Q: The target is an NlpC/P60 domain-containing protein from Oscillospiraceae.

Target sequence: MGRLTAQGLYNICTPVTADQAKPGDLVFFVGTYDTPGVSHVGLYVGNSVMLHCGDPISYTNLNSSYWQQHFYCYGRLP

Starting antibody Fv, numbered sequentially along each chain: VH: EVQLVESGGGLVQPGRSLRLSCAASGFTFSSKIMHWVRQAPGKGLEWVSGILPTGSSTDYADSVKGRFTISRDNAKNSLYLQMNSLRAEDTALYYCAKVEYSRDRPGPAMDYWGQGTLVTVSS VL: DIQMTQSPSSLSASVGDRVTITCRASQSINTRLNWFQHKPGKAPKLLIYGASNLQSGVPSRFSGSGSGTDFTLTISSLQPEDFATYYCQQDQRPERATFGQGTKLEIK

This is the structural model for those sequences.
């Protein structure tokens, strides 16, 4: 199996709400760069924080205006 | 309260162009995916085009690809559809629709639609 | 490209009946299936999103089920205002959508 894109991961996830999200769930974004569909994914670690490949790999608050603007959906892997 | 108001429809001859507009209010337009959807007389709903919040990606139904261009101006809260090389089969009521998604929803959906603007392509 | 096929294309029913409409996707879309009601002269109205979530303001007699490729919209007790055309719609990719061909629900 090749590496999954952010869109590929979104395709296999079941959407959940922020209230249902748990550490280990994924968070998906659109329009973070010029690409079709879902453009970015992070690992939810609780308390509105994600671990993601920003540059460098970092923990990031999901409540910032940038990540709120690009927010699409939380998702749960099967 | 959410409002979407389509305009720019009318009667045009085949091969001509029209530009549709959709004025949005009551939500953060710049953060939402937008679509154009049409319904020809006696037919069902047909998706026409969609656009990401920043305009960074667009997509089109095969029936309109190469002839129609979707765009947005987030400063003006406006969505556009440029329709070139119009054909009789493009005759339809054209809706704009917003996609709602937020941290409180378990998935996106086209939760609000305008009332539509009529395009008639006829000799 | 994902095609959506609805069954039946039309249906006659009486007030009080239980009505079931089905939708099939040409490939798996997980739960990324929405249902709309469309009446002449009105904008389409969202009923169900994500296969089974009831949209705010929609009566609880509407329900949805399914995942993968096979989905169902159910109206548990048909009311006079429910006579309309119903569409399923997939949204696997954010900037794309595909509608089924519609199911016209008529008074018997």

A: All structures and binding effects here are computational predictions, with no experimental measurements behind them.

Q: The first trial is heavy-chain S102T, in CDR-H3, where the serine only grazes the target's F71. What happens?

A: Predicted binding is about the same. Threonine grazes F71 too, so its extra methyl group seems to find nothing useful to rest against. The starting sequence remains the working design.

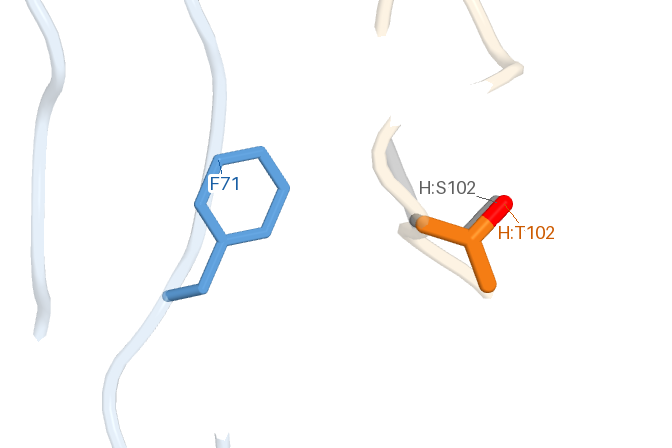
Heavy-chain S102T near target F71, with the old side chain in gray, the new one in orange and target residues in blue. The close-ups each come from a single predicted structure, whose polar contacts are dashed; the text follows the consensus of the predictions, so the two can differ.

Q: In the same loop, the proline at heavy-chain 108 lies against the target's Y72. How does P108A fare?

A: It weakens predicted binding, and the proline stays. Alanine still touches Y72, and heavy-chain L52 gains contact with target V30. Proline's ring probably gives the tyrosine a broader surface and holds the loop in shape better than alanine can.

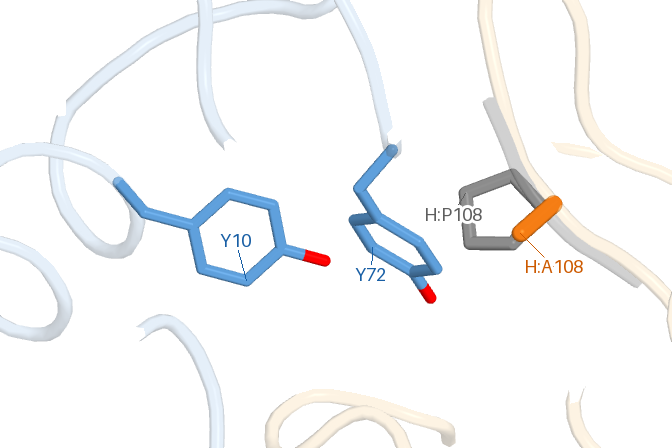
Heavy-chain P108A with target Y10 and Y72.

Q: Heavy-chain S57, in CDR-H2, just brushes the target's T35, P36 and G37. What about S57A?

A: There is no real change in predicted binding. Alanine settles against P36, a reasonable nonpolar pairing but apparently too small to matter. The mutation is not kept.

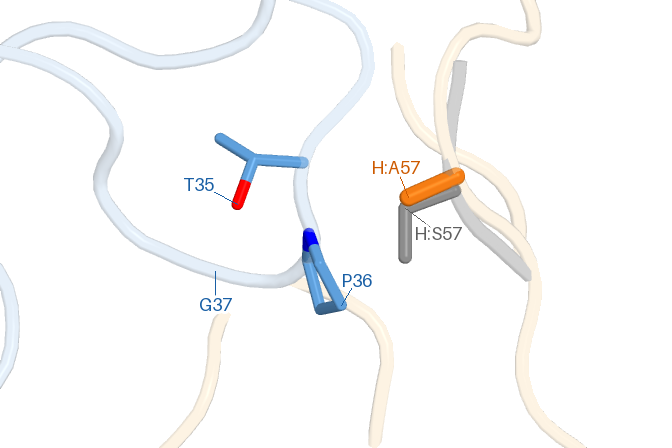
Heavy-chain S57A beside target T35, P36 and G37.

Q: Its neighbor, heavy-chain S56, rests against the target's D34. What does S56R do?

A: Predicted binding holds level, so serine remains. Arginine could in principle pair with the aspartate's negative charge, but here it only lies against D34, with no salt bridge appearing.

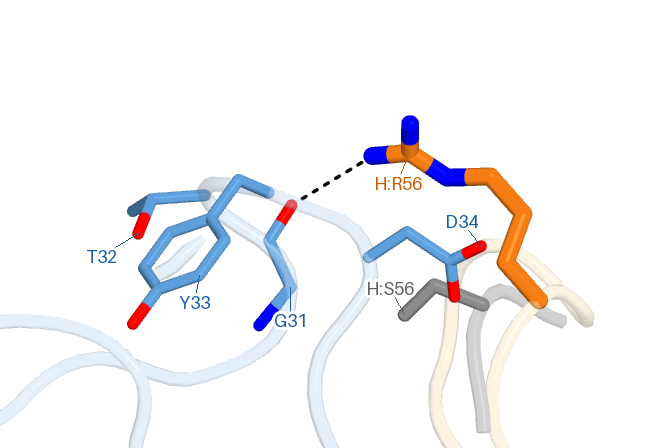
Heavy-chain S56R with target G31, T32, Y33 and D34.

Q: The next trial combines heavy-chain L52M with light-chain R32H and R93N. L52, in CDR-H2, skims target V30, G31, T35 and G37. R32, in CDR-L1, lies against target Y10 and N11, hydrogen-bonding to Y10 and to the backbone of Y10, N11 and C13. R93, in CDR-L3, touches target Q7. What is the result?

A: Predicted binding is stronger, and all three mutations enter the working design. M52 packs against V30 and G37, N93 hydrogen-bonds to Q7, and H32 rests on Y10 without the arginine's hydrogen bonds. Light-chain N30 gains a bond to the backbone of target I12, while heavy-chain P53 loses touch with V30. Flexible methionine and the shorter light-chain side chains may fit more closely, but this trial cannot divide the credit.

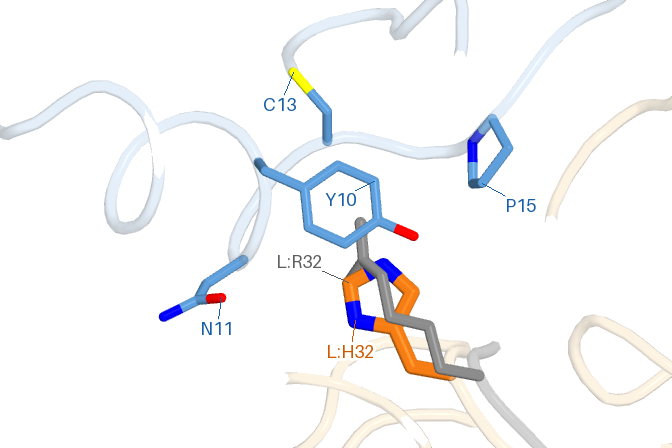
Light-chain R32H with target Y10, N11, C13 and P15.

Q: Light-chain P94, in CDR-L3, nestles among the target's V30, G37, V38 and Y72. How does P94T compare?

A: The prediction is for weaker binding, so P94 stays. Threonine keeps G37 and Y72 and hydrogen-bonds to Q7, but leaves both valines. Heavy-chain S31 and T54 also gain hydrogen bonds, to the target's Q69 backbone and D34 respectively. The new polar contacts apparently cannot replace a rigid, nonpolar ring in this hydrophobic patch.

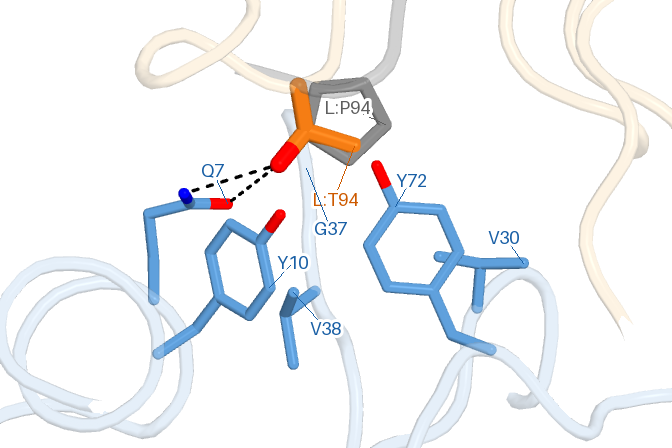
Light-chain P94T with target Q7, Y10, V30, G37, V38 and Y72.

Q: Heavy-chain M52 now sits against target V30 and G37. What comes of M52Y?

A: Binding is predicted to be weaker, and methionine is retained. Tyrosine keeps those contacts, adds G31 and P36, and hydrogen-bonds to the G37 backbone. The contacts alone do not explain the loss, though a stiff aromatic ring may be harder to accommodate against this loop.

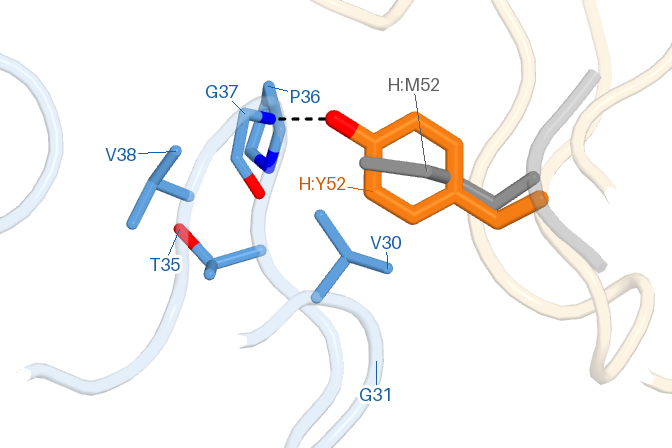
Heavy-chain M52Y beside target V30, G31 and the stretch from T35 to V38.

Q: Light-chain Q92, in CDR-L3, touches target N11 and hydrogen-bonds through its own backbone to Q7. What does Q92P bring?

A: Stronger predicted binding, and it joins the working design. Proline keeps the backbone bond to Q7 and gives up N11. Elsewhere, heavy-chain P106 gains contact with target P15, light-chain N30 hydrogen-bonds to T14, and light-chain H32 bonds to the C13 backbone. Proline may restrain CDR-L3 in a way that helps the neighboring loops settle onto the target.

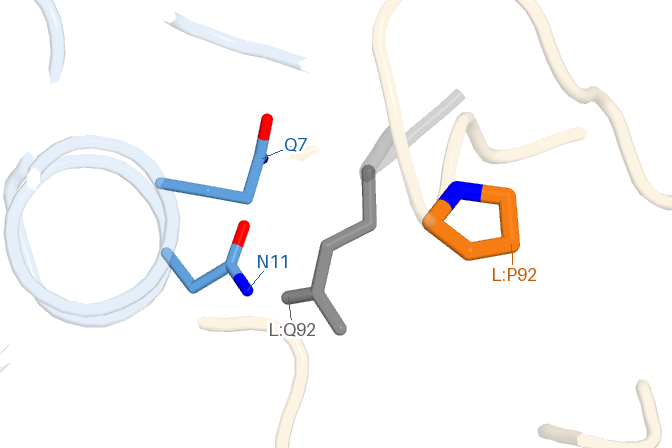
Light-chain Q92P with target Q7 and N11.

Q: Now heavy-chain S56E and P106L come together with light-chain P94S. S56 touches and hydrogen-bonds to target D34. P106, in CDR-H3, lies along target P15, V16 and T17, and P94 contacts target V30, G37 and Y72. How does the combination do?

A: Predicted binding is much weaker, and none of it is carried forward. E56 trades D34 for G31, L106 loses P15, and S94 merely skims Q7 and N11. Heavy-chain M52 loses G37, although heavy-chain I33 and S57 pick up contacts. Leaving the hydrophobic patch at 94 echoes P94T, and glutamate may be repelled by D34, but no single mutation can be blamed.

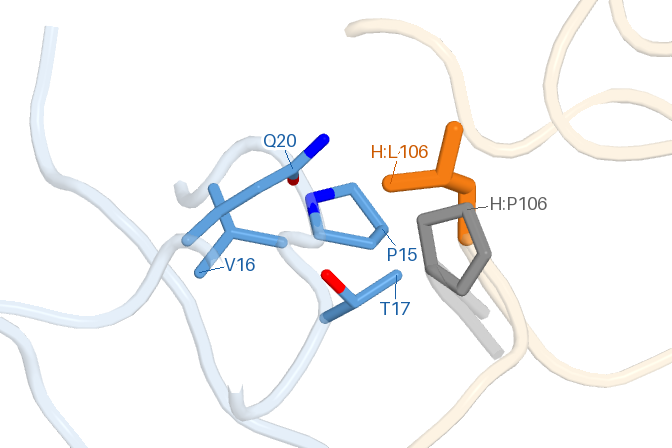
Heavy-chain P106L with target P15, V16, T17 and Q20.

Q: Light-chain H32 now contacts target Y10, N11 and P15 and hydrogen-bonds to the C13 backbone. What happens with H32R, which restores the starting residue?

A: Predicted binding becomes far weaker, so histidine stays. Arginine bonds to the backbone of Y10, N11 and C13 and touches Y10 and N11, but loses P15. Light-chain N30 loses its bond to I12, while heavy-chain R103 gains contact with target Y74. Arginine's broad guanidinium group may fit poorly here despite its hydrogen bonds, which suggests that R32H helped in the earlier combination.

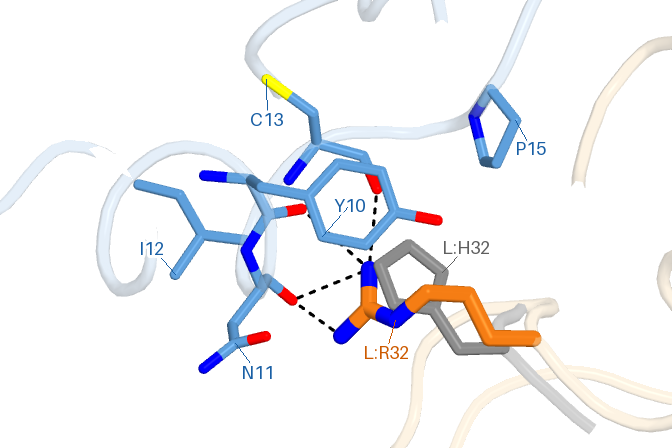
Light-chain H32R with target Y10, N11, I12, C13 and P15.

Q: Light-chain D91, in CDR-L3, has no lasting contact with the target. What is the effect of D91F?

A: It strengthens predicted binding and becomes part of the working design. Phenylalanine has no lasting target contact either, and heavy-chain S56 loses its hydrogen bond to D34, so the contacts offer no explanation. One possibility is that an aromatic ring supports the binding loops from within better than a charged aspartate.

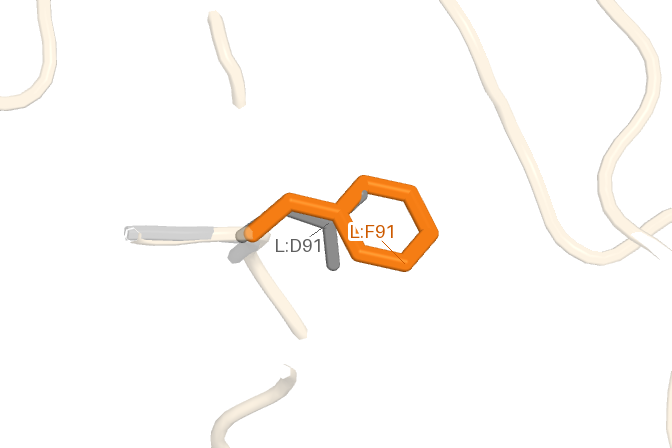
Light-chain D91F, with no target residue close enough to be drawn.

Q: Heavy-chain D104, in CDR-H3, makes only glancing contact with target T17. And D104E?

A: Predicted binding is essentially unchanged, and the mutation is dropped. Glutamate has the same charge and the same faint contact with T17, so its extra length seems to reach nothing new.

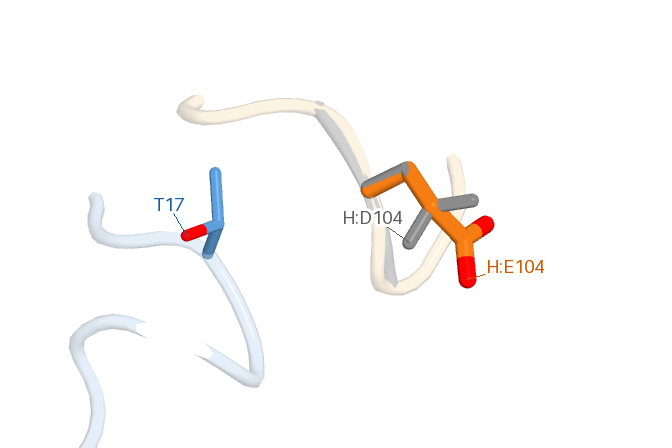
Heavy-chain D104E near target T17.

Q: Light-chain H32 still touches target Y10, N11 and P15 and bonds to the C13 backbone. How does H32K go?

A: The two are about even in predicted binding, and histidine remains. Lysine bonds to the backbone of Y10, N11 and C13 and lies against Y10 and P15. Light-chain N30 touches C13 but loses its bonds to I12 and T14. Since lysine is also positive and also costs the I12 bond, arginine's problem is more likely its shape or the lost P15 contact.

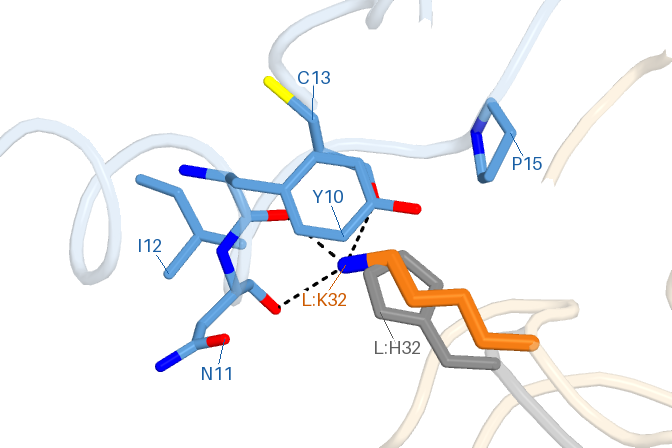
Light-chain H32K with target Y10, N11, I12, C13 and P15.

Q: Another trial joins heavy-chain P106V and G107N with light-chain E95S. P106 covers target P15, V16 and T17, while G107 skims target Y10, P15 and C73. E95, in CDR-L3, touches target P36 and hydrogen-bonds to the G37 backbone. What follows?

A: Much weaker predicted binding, leaving the working design as it is. V106 keeps P15 and T17 but loses V16, N107 presses on P15, and S95 touches P36 and bonds to its backbone in place of G37's. Heavy-chain I33, M52 and S57 gain contacts as well. Replacing a proline and glycine pair may disturb the turn of CDR-H3, though its effect cannot be separated from that of E95S.

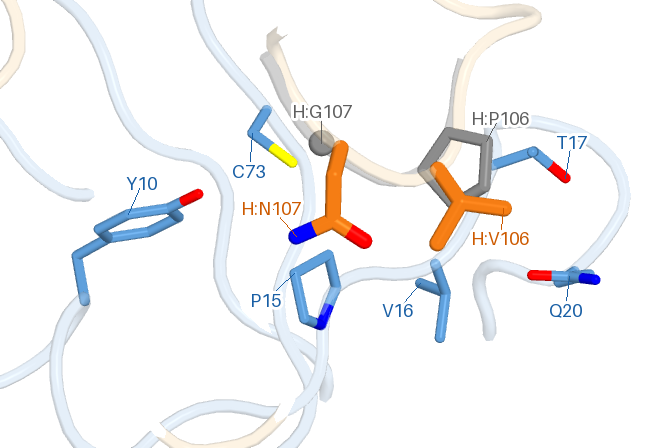
Heavy-chain P106V and G107N with target Y10, P15, V16, T17, Q20 and C73.

Q: Light-chain N30, in CDR-L1, hydrogen-bonds to the target's T14 and to the backbone of I12. What does N30I do?

A: It makes little difference to predicted binding and is not adopted. Isoleucine rests against the same residues, so nonpolar contact seems to make up for the lost hydrogen bonds.

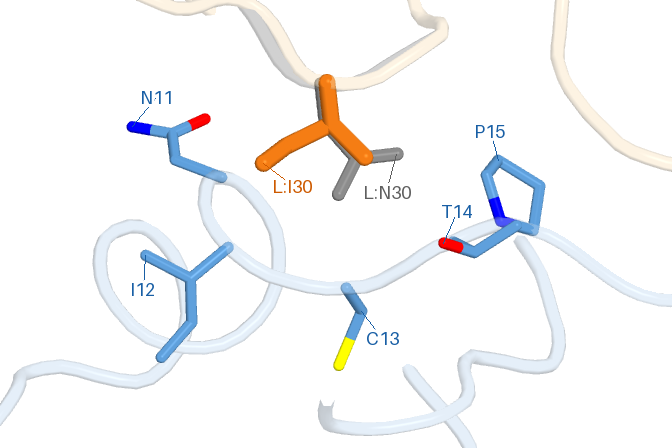
Light-chain N30I with target N11, I12, C13, T14 and P15.

Q: Which design is best overall?

A: The one carrying heavy-chain L52M and light-chain R32H, D91F, Q92P and R93N. Its predicted binding is much stronger than that of the starting design, and its interface is modelled with confidence.

Its sequence: VH: EVQLVESGGGLVQPGRSLRLSCAASGFTFSSKIMHWVRQAPGKGLEWVSGIMPTGSSTDYADSVKGRFTISRDNAKNSLYLQMNSLRAEDTALYYCAKVEYSRDRPGPAMDYWGQGTLVTVSS VL: DIQMTQSPSSLSASVGDRVTITCRASQSINTHLNWFQHKPGKAPKLLIYGASNLQSGVPSRFSGSGSGTDFTLTISSLQPEDFATYYCQQFPNPERATFGQGTKLEIK

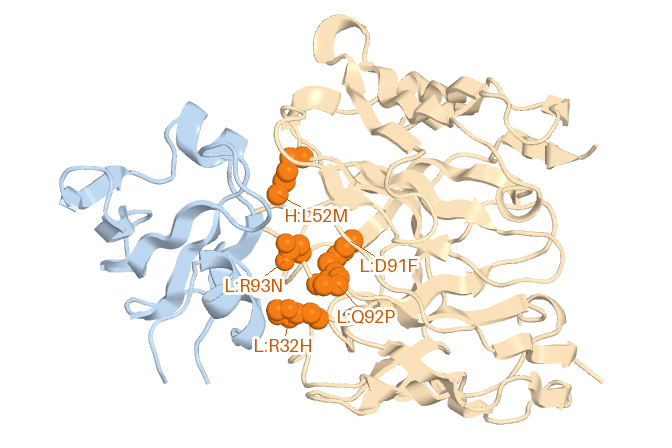
The whole final complex, with the target in pale blue, the binder in pale orange and side chains that differ from the start as orange spheres.

Q: What does this target want from a binder?

A: The predictions favor compact nonpolar side chains around target V30, G37, V38 and Y72, supplied by prolines at light-chain 94 and heavy-chain 108 and a flexible methionine at heavy-chain 52. Heavy-chain I33 and Y101 also cover Y72, and heavy-chain R103 touches target A18, F71 and Y74 while bonding to N63 and the A18 backbone, though these three positions are never varied.

Along target Y10 to T17, they favor histidine or lysine at light-chain 32, with either asparagine or isoleucine at light-chain 30. Heavy-chain P106 and G107 and light-chain E95 are best left alone, although the evidence comes only from combined mutations. Within CDR-L3, phenylalanine at 91 and proline at 92 each strengthen predicted binding, perhaps by shaping the loop.

The changes to avoid are arginine at light-chain 32, a small polar residue at light-chain 94, tyrosine at heavy-chain 52 and alanine at heavy-chain 108. Conservative swaps at heavy-chain 57, 102 and 104 gain nothing, nor does arginine at heavy-chain 56. On this surface, the predictions appear to reward fit and loop shape more than added hydrogen bonds.